# Tuning an antibody against a bacterial prolyl isomerase

The target is a peptidyl-prolyl cis-trans isomerase from Novosphingobium, possibly just one domain of it. The site spans strands, helices and loops, mixing hydrophobic side chains with polar and charged ones.

Target sequence: MMPGNAGRLAALVLAAAVSLGAAPASTAPAAPSPAAASVAPKVRVETLTPGTGEKPPEHSYVLINYKGMLPDGTVFDENQKMPMALDEVVPGFALGLVQMQRGGKYKLTIPPELGYGAQASGPIPANATLVFEIDLLDFKTPDEIAVMQQMHDQQLQGQQAPAPAPQPGQ

The binder is an antibody Fv, with heavy chain (HC) and light chain (LC) variable domains.

Starting design: VH: EVQLVESGGGLVQPGGSLRLSCAASGFNFSGYSMSWVRQAPGKGPEWVANIRYWNGTTHYVDSVKGRFTISRDNAKNSLYLQMNSLRAEDTAVYYCARSSKTTRVLDYWGQGTLVTVSS VL: DIQMTQSPSSLSASVGDRVTVTCRASEFILYYLNWYQQKPGKAPKVLIYAADKLESGVPSRFSGSGSGTDFTLTISSLQPEDFATYYCQQDLRYPFTFGQGTKLEIK

Predicted starting complex, target first:
């Protein structure tokens, strides 16, 4: 297993603004192709192994394995059990992750506009298409985290049990 | 080799202003989110602000909102912190730090620049 | 804000000892915890990120564990160069708060 150490210097999974909610340019009034028919850049998500259940909604926190590659197969980053906030990853990554199910394995292709764009970054050349293999291991929504916090607070109150002082038969 | 070099610290009276600079080299500065972190004498670090590389979105700790402004100039490989209405509690060493691409951990820090706010 | 409480505040230990530093978050932070080392006169340096992942170039005697609210940094066999102050930091949600630190002295 390669730690994500080199990837921490060159990793490309950081969030970028999604001006493209996949549709903004594509909702413009019709105009002649190519200018009128052009659509916002899209990610491609291919299912390698199906997952089950719900997909992560916006604002989720995900836990993933990933391998980041250039189209020629050159690996530029790889890590296991990485926690990531969807609000803090590049738009192409976030757009892909919201299409995945827990337990599934996916191949995510990110065009340059939704990744690092025209500027080279470490091992990644300018205008690079990025390919990721992703295992979506788990995710939590903000509401689920709030529930976990509430349950944890109740457990601490029980451990610190200032009340009830007298119990029947004590 | 990644290098971050802060400058612009000094002694200033309460209510005054300072502008900190951080010169970056050895990496593609425009591709990284950046933070300011401060550390008061004898205390732990305190995260102050960050700026995202892809859209310029900024976040601040509440105690500096409205007084401090983080900004960047990618053409000059530089990060800035404009500090206005300075208070004694702003006295600290201010570090420029780079966010990891995969997490928000601060994987490289500068040497820091001292800001002293005192009458 | 999420409060981060470290324990102990300081300790002394001998070369070769196993050392444990703990960090407790006031709120559930999943795995969003980093550990930094700071030597006198220097900036902090990351050791562990995402609770248990070792930063590149950091010796394998350092390890992290925990999730939720309770986290541990372990040095399995203390070396003379490990004299430093250690800080935890949560990065689940803004502001990304640090603990107050644990100062480790080598006897």
């Amino acid at each position: 297993m390669m730690p994500g150490n080199a990837g921490r210097l060159a990793a490309l999974v950081l969030a970028a603004a999604v001006s493209l909610g996949a549709a903004p340019a594509s909702t413009a009034p019709a105009a002649p192709s190519p200018a009128a028919a052009s659509v916002a850049p899209k990610v491609r998500v291919e299912t390698l192994t199906p997952g089950t259940g719900e997909k992560p909604p916006e604002h989720s926190y995900v836990l993933i394995n990933y391998k980041g590659m250039l189209p020629d197969g050159t690996v530029f980053d790889e890590n296991q059990k990485m926690p990531m906030a969807l609000d803090e990853v590049v738009p192409g990554f976030a757009l892909g992750l919201v299409q995945m199910q827990r337990g599934g394995k996916y191949k995510l292709t990110i065009p340059p506009e939704l990744g690092y764009g025209a500027q080279a970054s470490g091992p990644i050349p300018a205008n690079a298409t990025l390919v990721f293999e992703i295992d979506l291991l788990d995710f939590k929504t903000p509401d689920e985290i709030a529930v976990m916090q509430q349950m944890h607070d109740q457990q601490l109150q029980g451990q610190q049990a200032p009340a009830p002082a007298p119990q029947p038969g004590q | 080799e990644v290098q971050l070099v802060e400058s612009g610290g000094g002694l200033v009276q309460p209510g005054g202003s300072l502008r900190l600079s951080c010169a970056a080299s050895g990496f593609n500065f425009s591709g990284y989110s950046m933070s300011w972190v401060r550390q008061a004498p004898g205390k732990g670090p305190e995260w102050v602000a960050n700026i995202r590389y892809w859209n310029g979105t900024t976040h601040y700790v509440d105690s500096v909102k409205g007084r401090f402004t983080i900004s960047r100039d990618n053409a000059k490989n530089s990060l800035y912190l404009q500090m206005n209405s300075l208070r004694a509690e702003d006295t600290a060493v201010y570090y420029c730090a780079r966010s990891s691409k995969t997490t928000r951990v601060l994987d490289y820090w500068g040497q820091g620049t001292l800001v002293t706010v005192s009458s | 804000d999420i409060q981060m409480t470290q324990s102990p505040s300081s300790l002394s230990a001998s070369v070769g000892d196993r050392v444990t530093v703990t960090c407790r978050a006031s709120e559930f932070i999943l795995y969003y915890l980093n550990w930094y080392q700071q030597k006198p006169g220097k900036a902090p340096k990351v050791l562990i990120y995402a609770a248990d992942k070792l930063e590149s170039g950091v010796p394998s005697r350092f390890s992290g564990s925990g999730s939720g609210t309770d986290f541990t940094l372990t040095i399995s066999s203390l070396q003379p160069e490990d004299f430093a102050t250690y800080y935890c930091q949560q990065d689940l949600r803004y502001p990304f708060t640090f603990g107050q630190g644990t100062k480790l002295e080598i006897k």

Every structure here, and every verdict on whether a swap helps binding, comes from computation rather than measurement. Each mutant is built from and compared with the template, the best design so far. Antibody residues carry HC or LC and are numbered sequentially along each chain; all other residues are the target's.

## 1. LC Tyr32Phe

LC Tyr32, in CDR-L1, rests against Tyr61, Pro83 and Met84 and hydrogen-bonds to the Met84 backbone. Should LC Tyr32Phe go into affinity maturation?

Result: Yes; it is predicted to boost binding, and the mutant becomes the template. The hydrogen bond goes, but the ring keeps all three neighbours as the antibody shifts. The hydroxyl may not repay the cost of burying it.

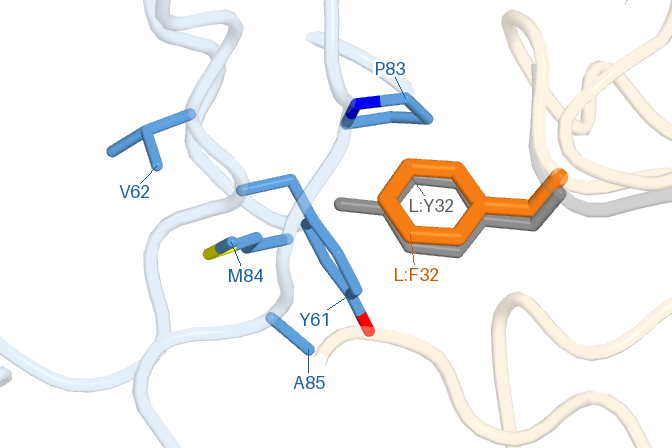
LC Tyr32Phe beside Tyr61, Pro83 and Met84, with the old side chain gray, the new one orange and target residues blue. The close-ups each come from a single predicted structure, whose polar contacts are dashed; some don't hold up in repeat predictions, and the text doesn't count them.

## 2. LC Leu92Ile

In CDR-L3, LC Leu92 touches Tyr61 and Ile145, and a backbone hydrogen bond links it to Tyr61. What is the expected effect of LC Leu92Ile?

Result: Essentially none is expected, so the template stands. Isoleucine retains only the packing against Tyr61. LC Leu30 also reaches that ring, perhaps compensating.

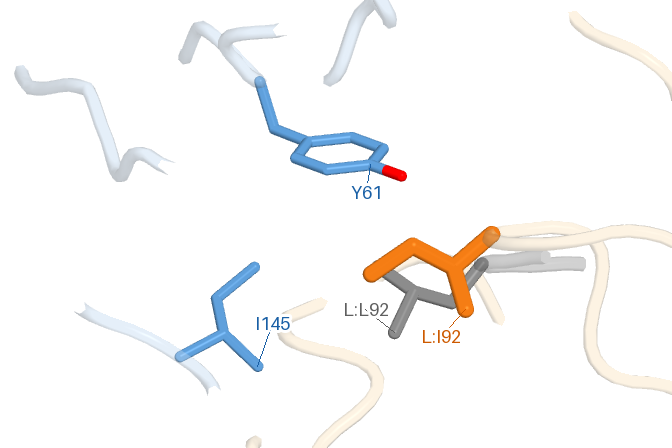
LC Leu92Ile with Tyr61 and Ile145.

## 3. HC Arg52Leu and LC Leu30Tyr

HC Arg52, in CDR-H2, forms a salt bridge with Glu88 and hydrogen-bonds to the Asp87 backbone. LC Leu30, in CDR-L1, lies against Lys140 and Ile145. Would HC Arg52Leu with LC Leu30Tyr disrupt binding?

Result: Yes, predicted binding weakens, and both are dropped. HC Leu52 only grazes Glu88. LC Tyr30 trades Ile145 for Tyr61 and a hydrogen bond to Asp138. The lost salt bridge is a plausible cause, but neither swap is tested alone.

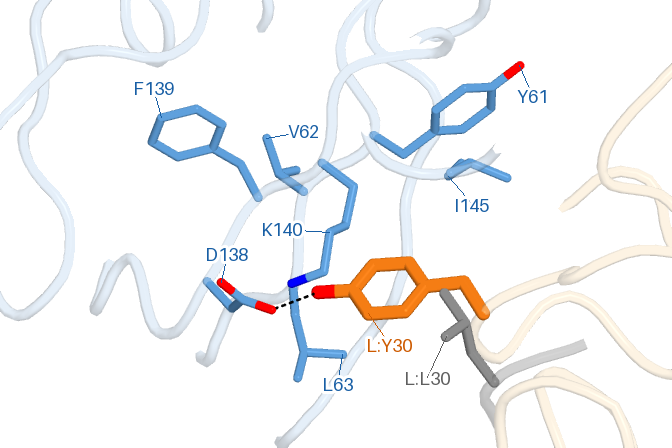
LC Leu30Tyr among Tyr61, Asp138, Lys140 and Ile145.

## 4. LC Phe32Leu

LC Phe32 sits against Tyr61, Pro83 and Met84. Does LC Phe32Leu belong in the next round?

Result: No; it seems to undermine predicted binding severely, and the template stays. Leucine loses Met84. Being hydrophobic is apparently not enough: a broad, flat ring probably fills this space better.

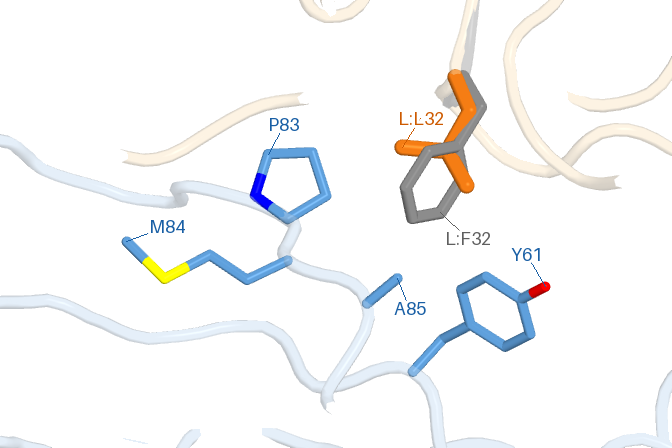
LC Phe32Leu with Tyr61, Pro83 and Met84.

## 5. LC Tyr31Glu

Next door, LC Tyr31 leans on Leu63 and Pro83. What should we expect from LC Tyr31Glu?

Result: No real effect on binding is expected, and the template is unchanged. Glutamate leaves Leu63 and hardly reaches Pro83, suggesting that this ring contributes much less than its neighbour.

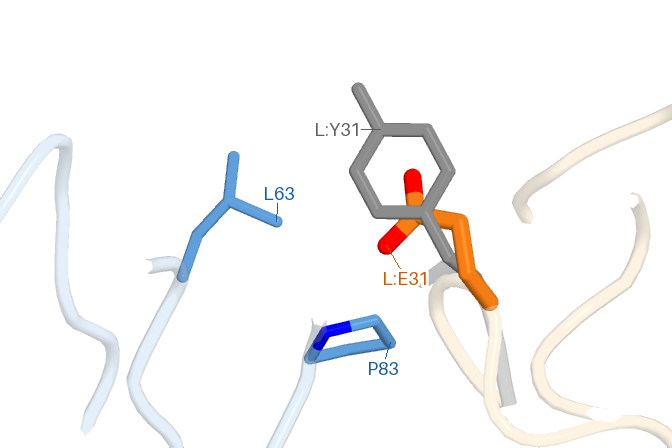
LC Tyr31Glu near Leu63 and Pro83.

## 6. HC Arg104Glu

HC Arg104, in CDR-H3, lies along Glu88 and forms a salt bridge with it. Would HC Arg104Glu disrupt binding?

Result: No, modelled binding looks undisturbed, though the swap is not adopted. Two negative charges now sit close together, and the contacts don't explain why that is tolerated.

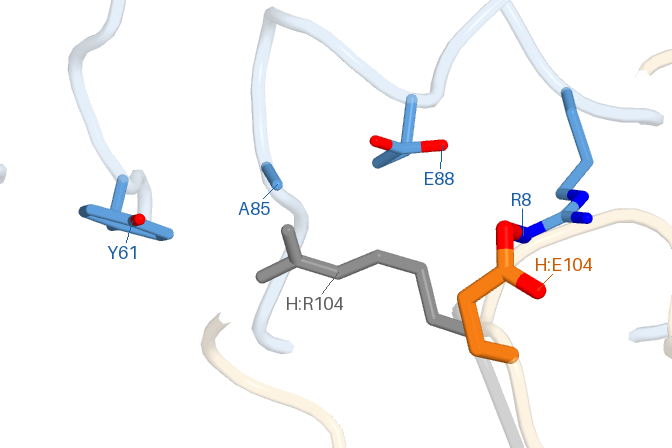
HC Arg104Glu with Tyr61, Ala85 and Glu88.

## 7. LC Lys53Arg

LC Lys53, in CDR-L2, touches Asn79 and Met82 and hydrogen-bonds to the backbones of Gln80 and Lys81. Should LC Lys53Arg go forward?

Result: No; it is predicted to weaken binding, so lysine stays. Arginine keeps the backbone bonds and adds one to Asn79. However, LC Tyr49 loses its own bond to Asn79, and HC Arg52 its bond to Asp87. The larger head group may nudge the antibody out of position.

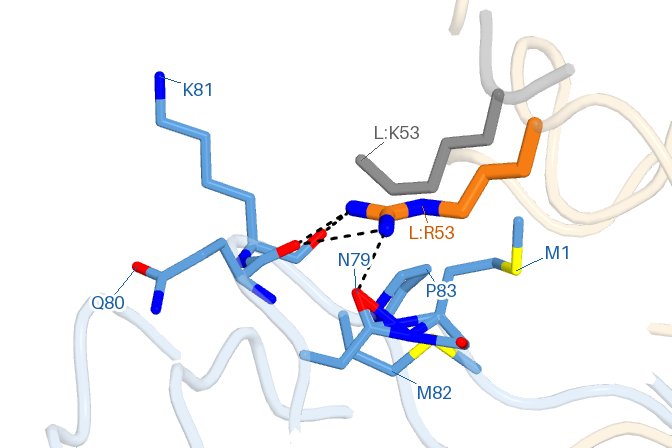
LC Lys53Arg beside Asn79, Gln80, Lys81 and Met82.

## 8. HC Lys101Trp and LC Tyr49Glu

HC Lys101, in CDR-H3, rests on Tyr116. The framework residue LC Tyr49 contacts Met82 and hydrogen-bonds to Asn79. What is the likely effect of HC Lys101Trp with LC Tyr49Glu?

Result: Binding is expected to stay about level, and neither is kept. Tryptophan holds Tyr116 and adds Phe76 and Asp77, hydrogen-bonding to the latter. Glutamate loses Asn79 and only brushes Met82. A gain may cancel a loss, or both swaps may be neutral.

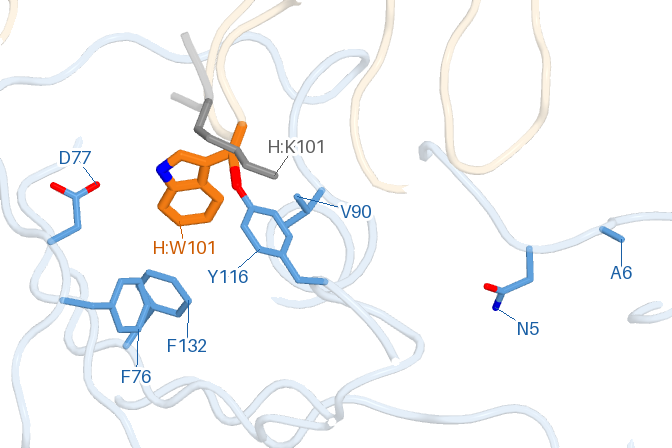
HC Lys101Trp with Phe76, Asp77 and Tyr116.

## 9. HC Asn28Ile and LC Phe32Leu

HC Asn28, in CDR-H1, skims the loop from Gln119 to Ser121, while LC Phe32 meets Tyr61, Pro83 and Met84. Would HC Asn28Ile with LC Phe32Leu disrupt binding?

Result: Yes, predicted binding falls sharply, and the template stands. Isoleucine settles against Gln119, but leucine again loses Met84. Since LC Phe32Leu alone causes a large drop, it probably accounts for this one.

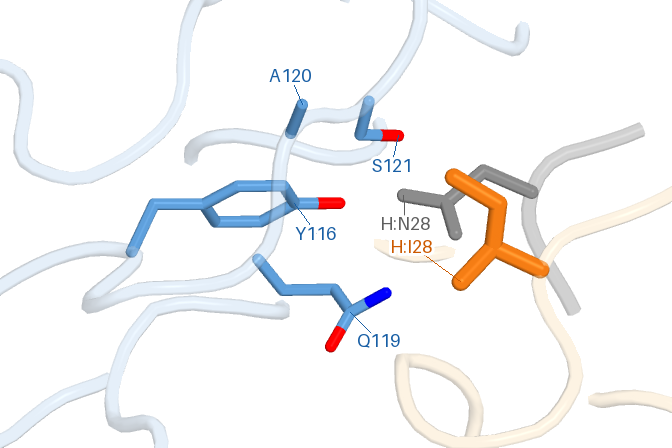
HC Asn28Ile near Gln119, Ala120 and Ser121.

## 10. HC Thr102Asn

HC Thr102, in CDR-H3, touches Met84. Should HC Thr102Asn go into affinity maturation?

Result: Yes; it seems to boost computed binding, making this the new template. As the antibody shifts, asparagine lies against Val89 and hydrogen-bonds to Tyr116 and the Val90 backbone. Its amide can both donate and accept hydrogen bonds, which likely outweighs losing Met84 and the contact between HC Thr103 and Met82.

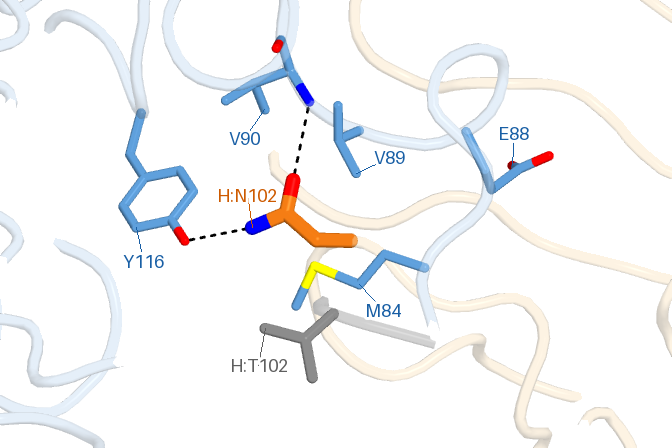
HC Thr102Asn with Met84, Val89, Val90 and Tyr116, the old binder overlaid on the new arrangement.

## 11. HC Asn28Thr

In this template, HC Asn28 hydrogen-bonds to the Ala120 backbone. What is the expected effect of HC Asn28Thr?

Result: Little or none is predicted, so the template stays. Threonine preserves the bond and touches Gln119. Either small polar side chain seems to serve.

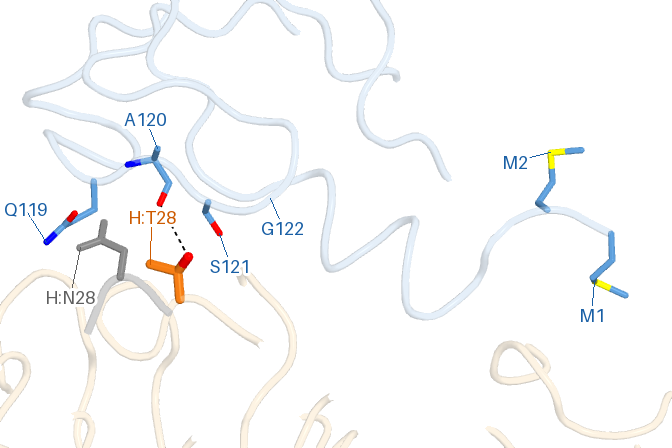
HC Asn28Thr beside Gln119 and Ala120.

## 12. HC Ser30Ile and LC Ala50Ile

HC Ser30, in CDR-H1, is just within reach of Gln119, and LC Ala50, in CDR-L2, sits against Pro83. Would HC Ser30Ile with LC Ala50Ile disrupt binding?

Result: Yes, modelled binding is badly disrupted, and both are discarded. HC Ile30 presses on Gln119 and LC Ile50 adds Met82, but LC Tyr49 loses Asn79 and Met82, and LC Lys53 loses Asn79. Crowding by LC Ile50 could explain this, though the pairing leaves the cause uncertain.

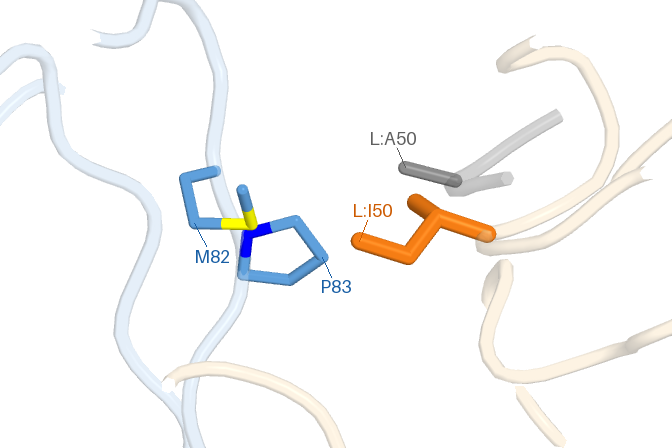
LC Ala50Ile with Met82 and Pro83.

## 13. HC Gly31Thr and HC Tyr53Trp

HC Gly31, in CDR-H1, has no consistent target contact, and HC Tyr53, in CDR-H2, touches Val90. Should HC Gly31Thr and HC Tyr53Trp go forward?

Result: Yes; together they are predicted to boost binding, and both enter the template. Threonine meets Tyr116, Gln119 and Ser121, hydrogen-bonding to the last. Tryptophan spans Val90 and Tyr116. Both plausibly fill unused space, but their shares cannot be separated.

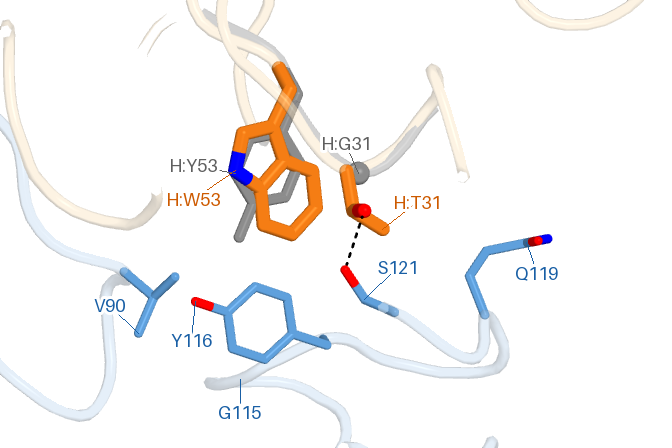
HC Gly31Thr and HC Tyr53Trp with Val90, Tyr116, Gln119 and Ser121.

## 14. HC Thr31Ser

HC Thr31 nestles among Tyr116, Gln119 and Ser121, with a hydrogen bond to Ser121. What should we expect from HC Thr31Ser?

Result: Binding is expected to hold, and threonine stays. Serine keeps the hydrogen bond but gives up the packing, so the methyl group looks dispensable.

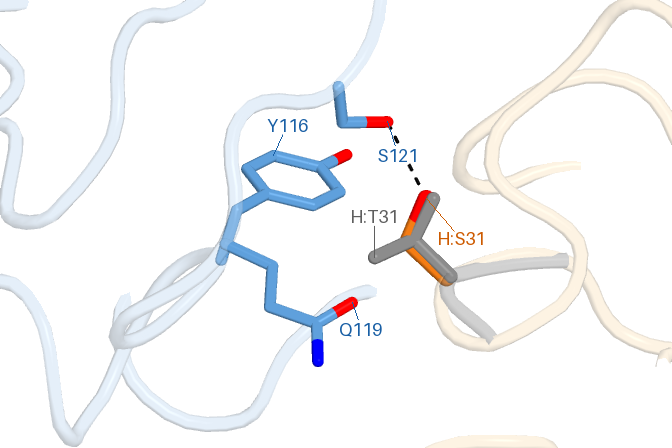
HC Thr31Ser near Tyr116, Gln119 and Ser121.

## 15. HC Asn102Thr

HC Asn102 touches Val89 and bonds to Tyr116 and the Val90 backbone. Would returning to threonine with HC Asn102Thr disrupt binding?

Result: Yes, predicted binding drops, so asparagine remains. Threonine lies against Met82 and Met84 instead and makes neither hydrogen bond. This supports the idea that the amide's bonds are worth more than the methionine contacts.

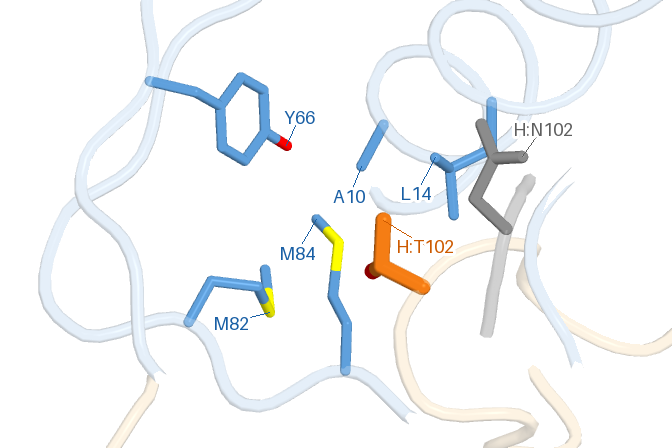
HC Asn102Thr with Met82 and Met84, the old binder overlaid on the new arrangement.

## 16. HC Asn28Thr and LC Leu92Ile

HC Asn28 bonds to the Ala120 backbone. LC Leu92 touches Tyr61 and Ile145, with a backbone hydrogen bond to Tyr61. Do HC Asn28Thr and LC Leu92Ile belong in the next round?

Result: They are optional; predicted binding seems unaffected, and the template stands. Both hydrogen bonds survive, although isoleucine again misses Ile145. The pair behaves as each swap does alone on earlier templates.

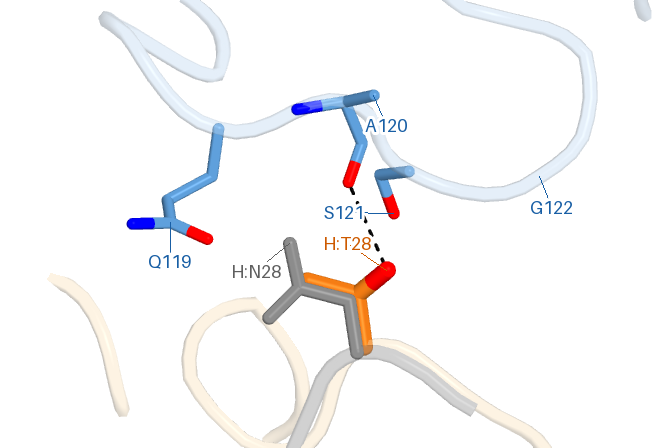
HC Asn28Thr beside Gln119, Ala120 and Ser121.

## What this target wants

The best design is mutant 13, carrying LC Tyr32Phe, HC Thr102Asn, HC Gly31Thr and HC Tyr53Trp. It is predicted to bind far better than the start, with a confidently modelled interface.

Final design: VH: EVQLVESGGGLVQPGGSLRLSCAASGFNFSTYSMSWVRQAPGKGPEWVANIRWWNGTTHYVDSVKGRFTISRDNAKNSLYLQMNSLRAEDTAVYYCARSSKNTRVLDYWGQGTLVTVSS VL: DIQMTQSPSSLSASVGDRVTVTCRASEFILYFLNWYQQKPGKAPKVLIYAADKLESGVPSRFSGSGSGTDFTLTISSLQPEDFATYYCQQDLRYPFTFGQGTKLEIK

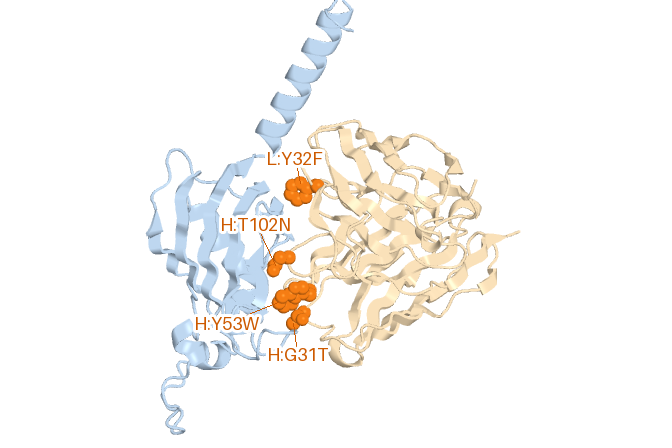
The final complex, with the target pale blue, the binder pale orange and side chains that differ from the start as orange spheres.

The predictions favor two anchors. One is an aromatic ring at LC position 32 against Tyr61, Pro83 and Met84, preferably phenylalanine. The other is asparagine at HC position 102, bonding to Tyr116 and the Val90 backbone. Nearby, they favor a small hydroxyl-bearing residue at HC position 31, facing Ser121, together with tryptophan at HC position 53, covering Val90 and Tyr116.

They allow conservative swaps at HC Asn28 and LC Leu92, and even glutamate in place of LC Tyr31 or HC Arg104. They argue against leucine at LC position 32 and arginine in place of LC Lys53. On the weaker evidence of paired swaps, they also favor keeping HC Arg52 opposite Glu88, retaining LC Leu30, and avoiding extra bulk at LC Ala50 and HC Ser30.